The target was a restriction endonuclease from Poseidonibacter, possibly a single domain of it.

Target sequence: MKLGQKLAILTIAASVSLFANGITNVTSLVDQINKTSDIKAKQVLMKKLDIEIASIDQKDLAKAKEIIDTNLKK

Starting nanobody, numbered sequentially rather than by an antibody scheme: QVQLVESGGGLVQAGGSLRLSCTASGRTSSLHRMAWFRQAPGKEREFLATVRWSDGDTYYMDSVKGRFTISRDKGKNTVYLQMDSLKPEDTAVYYCTANLPEDRLEFYWGQGTQVTVSS

Predicted structure:
């Protein structure tokens, strides 16, 4: 089953990032970075992720690392 | 290991200014970001501002934008927080943090410096 075919769930999660804690923001940014092919737009998103990591609550660091390590395309 | 020592805190009257410093030592040949947080009594720790070490690029939370300025001096391995137009609500312990390029999810913390703004 393709994750993209469950787009409504992913879209809701991305939209709900407006209520965001740090984990929700990291998840949304990783997804956006993976879907972006324009190099300038990707650089903006990577900067936002870098700032989100710098501002994240200490209790959330381990989960943020898991999300990035697992999902961010290299 | 990186060790961070904040300084420059103290008592200041409302409307006044303070400049905080945070000096990094140890394995500091390459930092990635430094940041400032604060924690007021009975409140959660609050992110304020961050600076990227390589190029000095900055980001501020809206609550302090326009009043606080983060900057760094690579030669001194020091980040600063210039705080202007201080209010009693700015009373808190101020902490600096740093991470390294090789693990951006591992943060080093200073012990904090007290800032007290009297009315």

All structures and binding outcomes described here came from computation, and none was measured.

## Round 1: Y59T

Scoring of Y59T against the target placed its predicted binding far below that of the starting design, which remained the running best. Tyr59, in the binder's CDR2, had rested against target Ile51. With threonine there, the nanobody could not be placed reliably on the target. The short, polar side chain probably lacked the reach and surface with which the aromatic ring had covered the isoleucine.

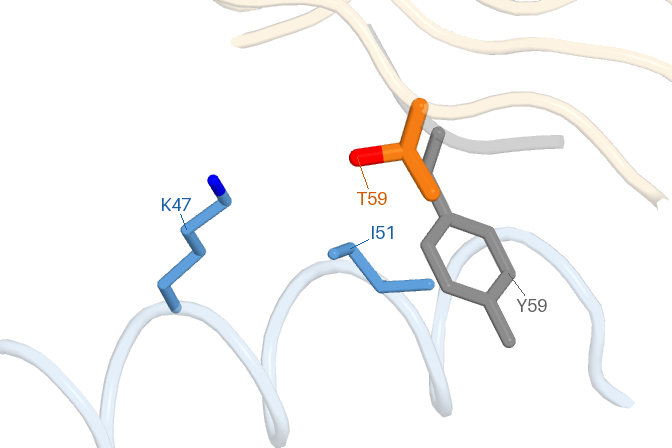
Y59T beside target Lys47 and Ile51, with the old side chain in gray, the new one in orange and target residues in blue. Throughout, dashed lines are the polar contacts of just the one model drawn; the text follows the consensus of the predictions, so the two can differ.

## Round 2: E106K

Given E106K, the variant was expected to surpass the running best in binding the target, and the mutation was carried forward. Neither glutamate nor lysine at this CDR3 position made a lasting contact with the target, so the contacts did not explain the gain. Reversing the charge may have altered longer-range electrostatics or the preferred shape of the loop.

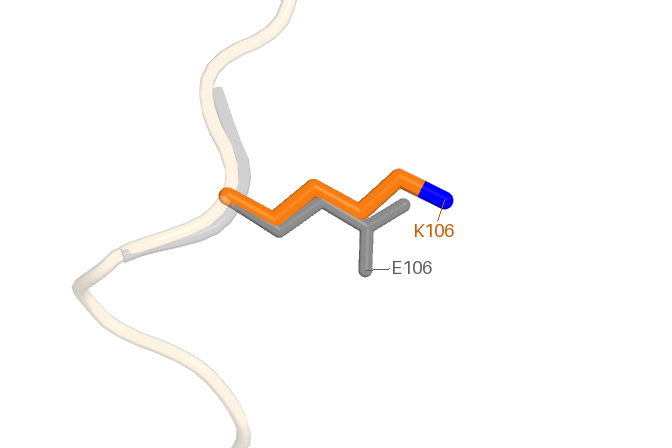
The E106K site, with no target residue near enough to be drawn.

## Round 3: R33M

The R33M variant was scored against the running best, and its predicted binding was judged about equivalent. Arg33 in CDR1 had formed a salt bridge with target Asp50, whereas methionine lay against Asp50, Ile51 and Ala54. Binder Thr50 also met target Ile51, and binder Arg52 settled against target Lys47 and hydrogen-bonded to its backbone, but binder Asp57 lost its salt bridge to that lysine. The added contacts appeared to offset the lost ion pairs, and Arg33 was retained.

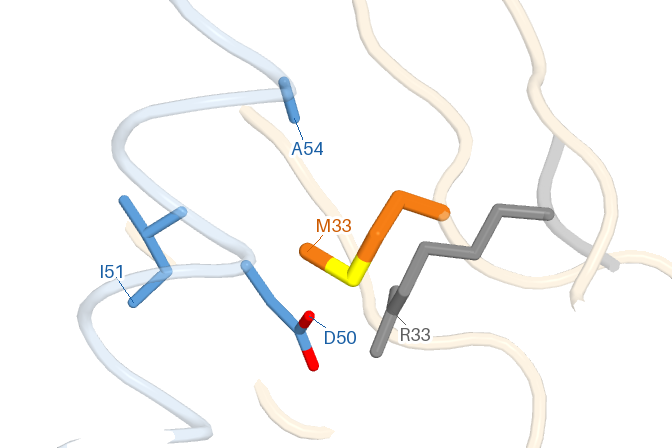
R33M with target Asp50, Ile51 and Ala54.

## Round 4: L105R

Scoring put L105R far below the running best in predicted binding. Leu105 in CDR3 had nestled among target Ile53, Lys65 and Ile68, and the arginine variant yielded no dependable model of the complex. A long, positively charged side chain was probably ill suited to a site formed by isoleucines and a lysine, where it would have to shed water close to a like charge. The mutation was dropped.

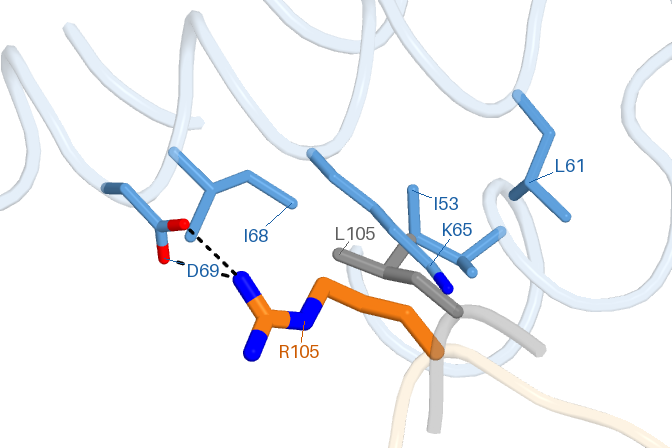
L105R with target Ile53, Leu61, Lys65, Ile68 and Asp69.

## Round 5: F107L

With F107L, the nanobody was expected to fall far short of the running best in binding. Phe107 in CDR3 had covered target Ile53, Ala54 and Leu61, while leucine only grazed Ala54, Gln58 and Leu61. The binder's framework residue Trp109 also lost contact with target Gln58. Hydrophobic character alone seemed insufficient for this patch without the breadth of the ring, and Phe107 stayed.

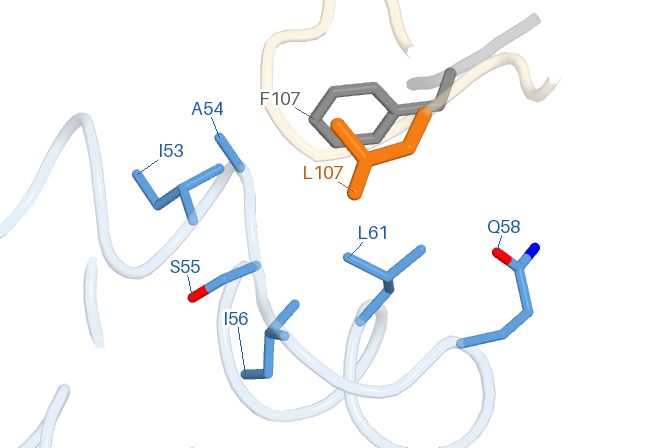
F107L with target Ile53, Ala54, Gln58 and Leu61 among the residues drawn.

## Round 6: H32K

When H32K was compared with the running best, its modelled binding was judged worse. His32 in CDR1 had both leaned against target Asp50 and hydrogen-bonded to it. Lysine formed a salt bridge there instead, but the binder's neighboring Arg33 lost its own bridge to the same aspartate, suggesting that the two cations competed. A new contact between binder Thr50 and target Ile51 evidently did not compensate, and His32 was kept.

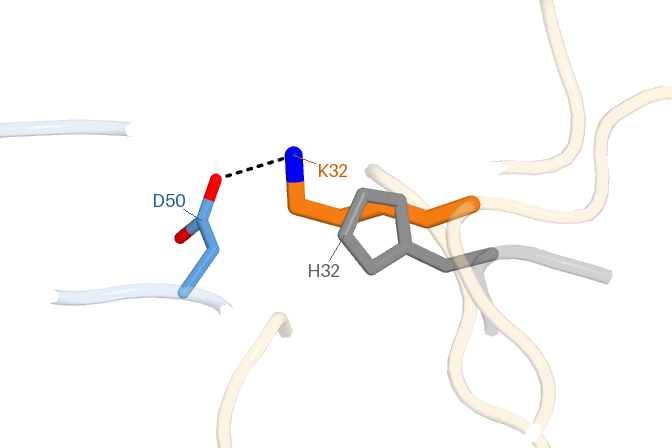
H32K with target Asp50.

## Round 7: L105I

The computed binding of L105I placed it below the running best, so leucine remained. Isoleucine preserved the contacts with target Ile53 and Lys65 but no longer reached Ile68. It has the same size as leucine and branches closer to the backbone, so the cost probably lay in how its shape fitted the site.

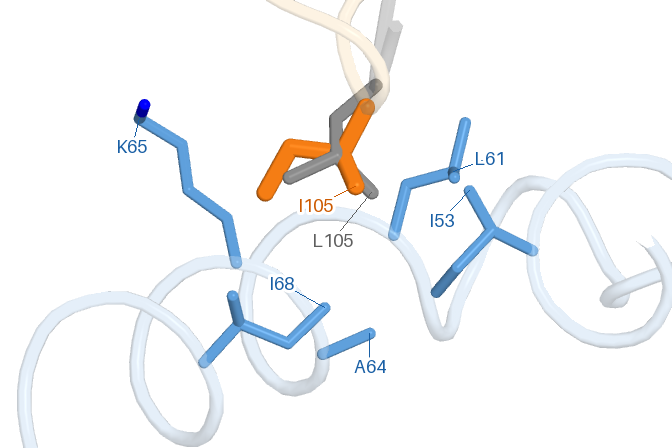
L105I with target Ile53, Leu61, Ala64, Lys65 and Ile68.

## Round 8: L105V

Given L105V, the variant was expected to bind better than the running best, and Val105 was carried forward alongside Lys106. Like isoleucine, valine touched target Ile53 and Lys65 and gave up Ile68, so that loss alone could not account for the previous result.

Here the surrounding interface also shifted. Binder Arg33 added packing against target Asp50, and the framework rings of Phe37 and Phe47 met target Ala54. In exchange, binder Phe37, Phe107 and Trp109 parted from target Ser55, Leu61 and Gln58, respectively. The smaller side chain may have let the nanobody settle in a way that the bulkier leucine and isoleucine did not.

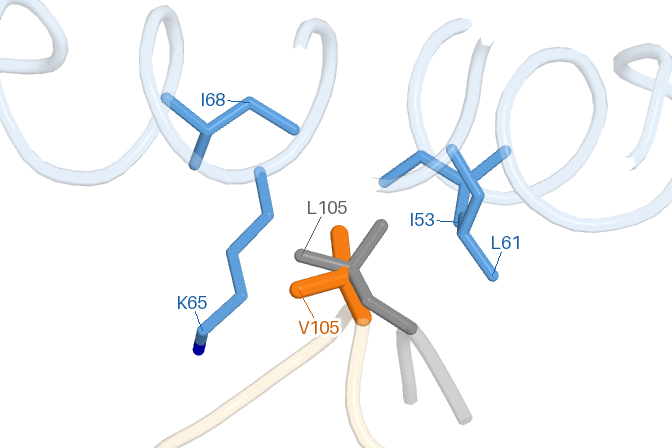
L105V with target Ile53, Leu61, Lys65 and Ile68.

## Round 9: R33M

R33M was scored again, now with Val105 present, and its predicted binding was judged worse than that of the running best. As before, methionine traded the salt bridge to target Asp50 for packing against Asp50, Ile51 and Ala54. Binder Thr50 reached target Ile51, and binder Arg52 hydrogen-bonded to the backbone of target Lys47.

This time Lys47 lost both its salt bridge with binder Asp57 and a hydrogen bond to the backbone of binder Thr58, while binder Phe37 slid from target Ala54 back to Ser55. A formerly neutral mutation may thus have undone part of the fit gained with valine. Arg33 stayed.

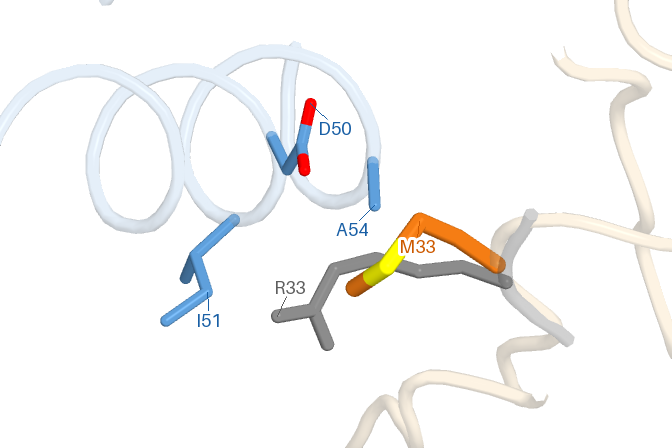
R33M with target Asp50, Ile51 and Ala54, the old binder laid onto the new pose.

## Round 10: F107I

Scoring of F107I left it far below the running best in predicted binding. Phe107 had been lying across target Ile53 and Ala54, and with isoleucine no binding arrangement could be assigned with confidence. Together with the leucine result, this suggested that a branched aliphatic group could not replace a flat aromatic face on this stretch of helix. Phenylalanine was retained.

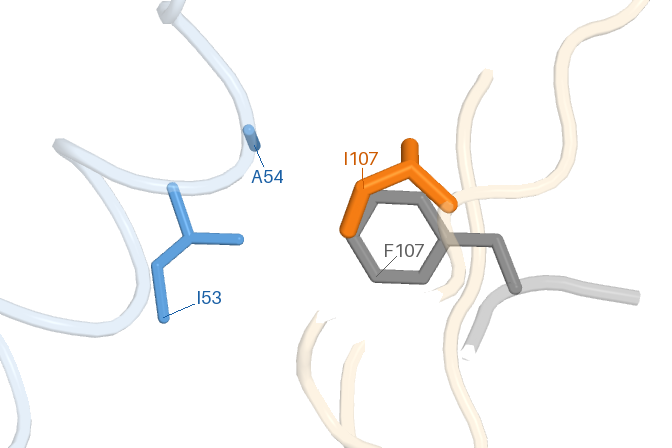
F107I with target Ile53 and Ala54.

## Round 11: T58S

Carrying T58S, the variant was expected to fall short of the running best in binding, and it was set aside. The backbone of Thr58 in CDR2 had hydrogen-bonded to target Lys47, whereas serine held no persistent contact. Because serine offers the same backbone groups, the effect was presumably indirect: threonine's extra methyl group may have helped hold the main chain in position.

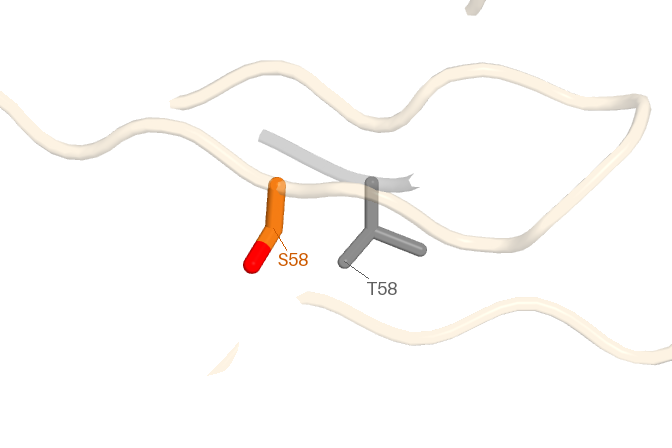
The T58S site, with no target residue near enough to be drawn.

## Round 12: R104N

The R104N variant was weighed against the running best, and its computed binding was judged far worse. Arg104 in CDR3 had lain along target Met46 and formed a salt bridge with Asp50, while asparagine merely brushed Asp50 and Ile53. Binder Phe37 and Phe47 also lost target Ala54.

Binder Phe107 and Trp109 regained target Leu61 and Gln58, and binder Glu44 moved away from the like-charged target Asp57, but these changes did not rescue the variant. The position appeared to need arginine's combination of length and charge, and Arg104 was kept.

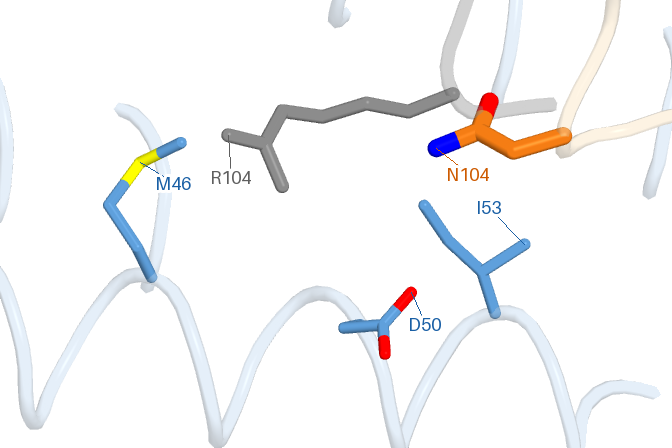
R104N with target Met46, Asp50 and Ile53.

## Round 13: L31I

Scoring placed L31I roughly level with the running best in predicted binding, and it was not adopted. Neither side chain at this CDR1 position steadily engaged the target. The adjacent binder His32 lost its packing against target Asp50, apparently at little cost.

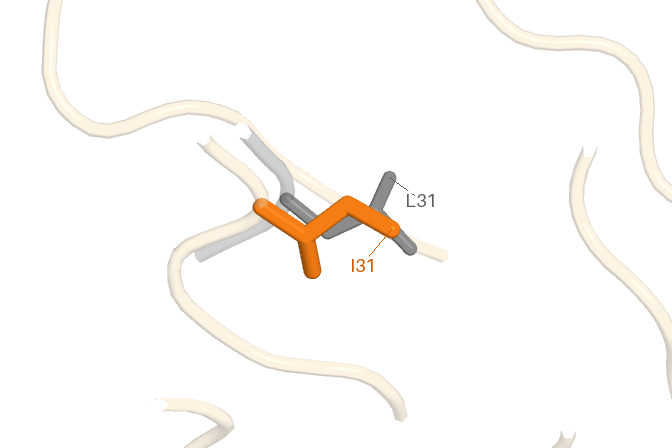
The L31I site, with no target residue near enough to be drawn.

## Round 14: D57N

Given D57N, the nanobody was expected to bind far less well than the running best. Asp57 in CDR2 had formed a salt bridge with target Lys47, which the neutral amide reduced to a hydrogen bond. Lys47 also lost its bond to the backbone of binder Thr58 and its contact with binder Tyr59. Farther away, binder Phe37 moved from target Ala54 to Ser55, and binder Phe107 and Trp109 returned to target Leu61 and Gln58. In this design the negative charge seemed to hold Lys47 against CDR2, and aspartate was retained.

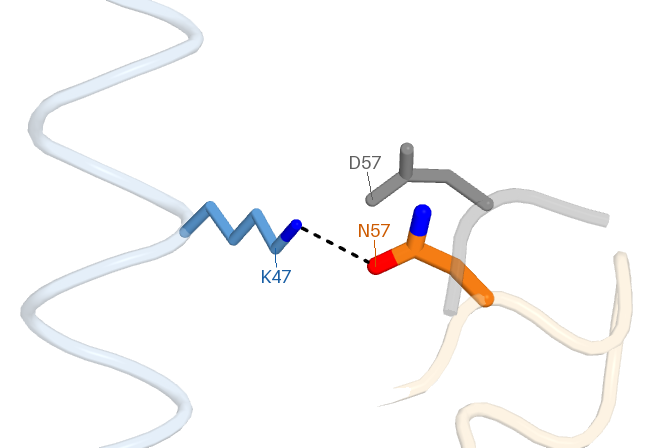
D57N with target Lys47.

## Round 15: R52W

The R52W variant was scored against the running best, and its predicted binding was judged better. Arg52 in CDR2 had only skimmed target Lys47. Tryptophan spread across target Lys47, Asp50 and Ile51 and hydrogen-bonded to Asp50, while binder Asp55 gained a salt bridge to Lys47.

The binder gave up the packing of His32 and the salt bridge of Arg33 at target Asp50, along with the backbone bond from Thr58 to target Lys47. The indole, which combines a broad nonpolar face with a hydrogen-bond donor, probably suited this mixed surface well enough to outweigh those losses. Trp52 was carried forward.

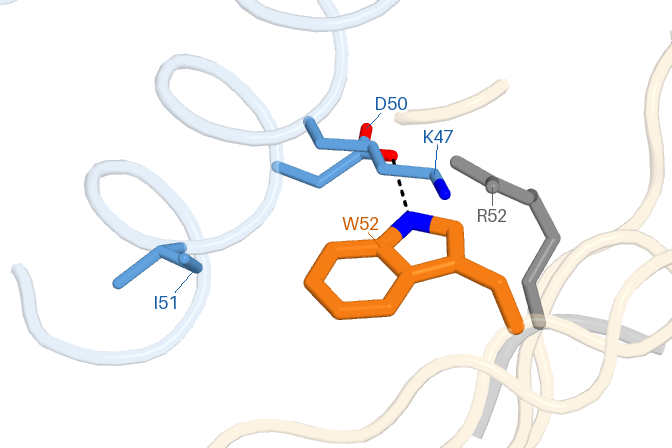
R52W with target Lys47, Asp50 and Ile51.

## Round 16: D57E

Scoring of D57E put its predicted binding about level with the running best. Glutamate preserved the salt bridge that binder Asp57 had made with target Lys47, the flexible lysine presumably accommodating the extra methylene group. The running best was unchanged.

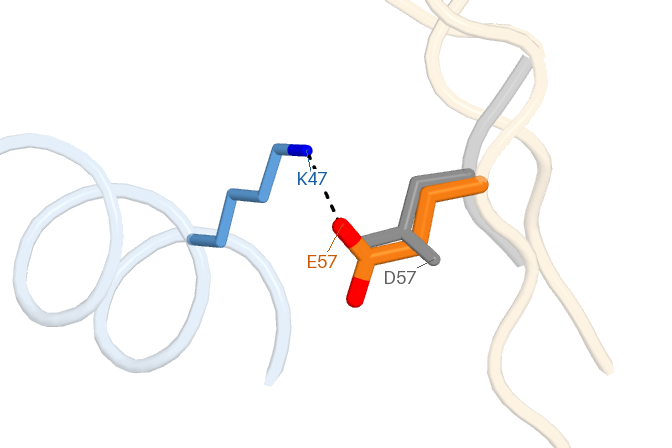
D57E with target Lys47.

## Round 17: D57G

With D57G, the variant was expected to roughly equal the running best in binding, and it was not adopted. Glycine lost the salt bridge and made only glancing contact with target Lys47. This contrasted with the heavy cost of D57N, but the background had changed: since R52W, binder Asp55 had also paired with Lys47 and may have made the charge at position 57 dispensable. Asparagine and glycine were never compared in the same design, so that explanation remained an inference.

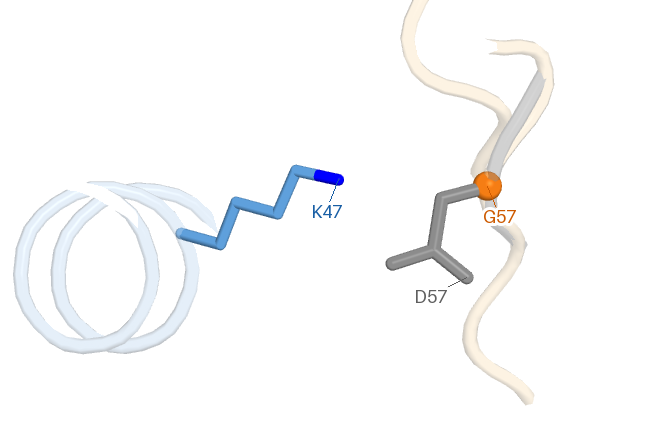
D57G with target Lys47.

## The resulting design

The best design overall was that of round 15, which combined R52W, L105V and E106K. It was predicted to bind far better than the starting nanobody, and its interface was modelled with confidence.

Final sequence: QVQLVESGGGLVQAGGSLRLSCTASGRTSSLHRMAWFRQAPGKEREFLATVWWSDGDTYYMDSVKGRFTISRDKGKNTVYLQMDSLKPEDTAVYYCTANLPEDRVKFYWGQGTQVTVSS

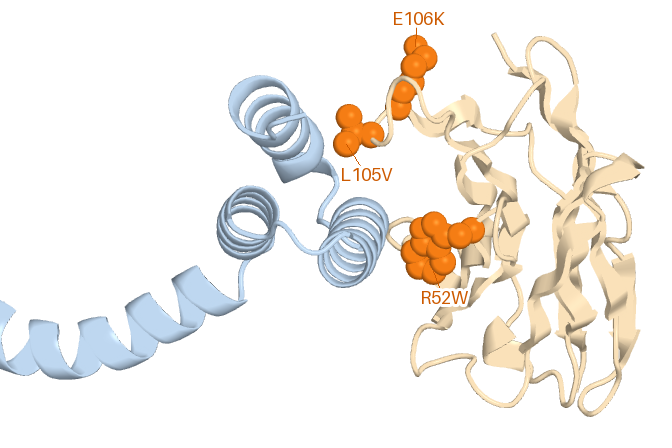
The whole final complex, with the target in pale blue, the binder in pale orange and the side chains that differ from the start as orange spheres.

The predictions favored a binder that met the charged residues of this helical surface with complementary groups and covered the nonpolar ones with rings. Target Asp50 was best served by a salt bridge from Arg104, hydrogen bonds from His32 and Trp52, and packing from Arg33. Target Lys47 appeared to need an acidic partner in CDR2, supplied by Asp55 and Asp57, with position 57 tolerating change once Trp52 was present.

Among the binder's aromatic residues, Trp52 and Tyr59 covered target Ile51, Phe107 covered target Ile53 and Ala54, and the framework's Phe37 and Phe47 also met Ala54. Position 105 did best with a small hydrophobic side chain: in the final model, valine touched target Ile53, Lys65 and Ile68, and its backbone hydrogen-bonded to Lys65. Lysine was preferred to glutamate at binder position 106, although no contact explained why.

The predictions disfavored replacing the rings at binder positions 59 and 107 with smaller branched residues, putting arginine or isoleucine at 105, and exchanging Arg104 for a short neutral side chain. They also weighed against lysine at 32, serine at 58, methionine at 33 once Val105 was present, and removal of the charge at 57 while target Lys47 had no other acidic partner.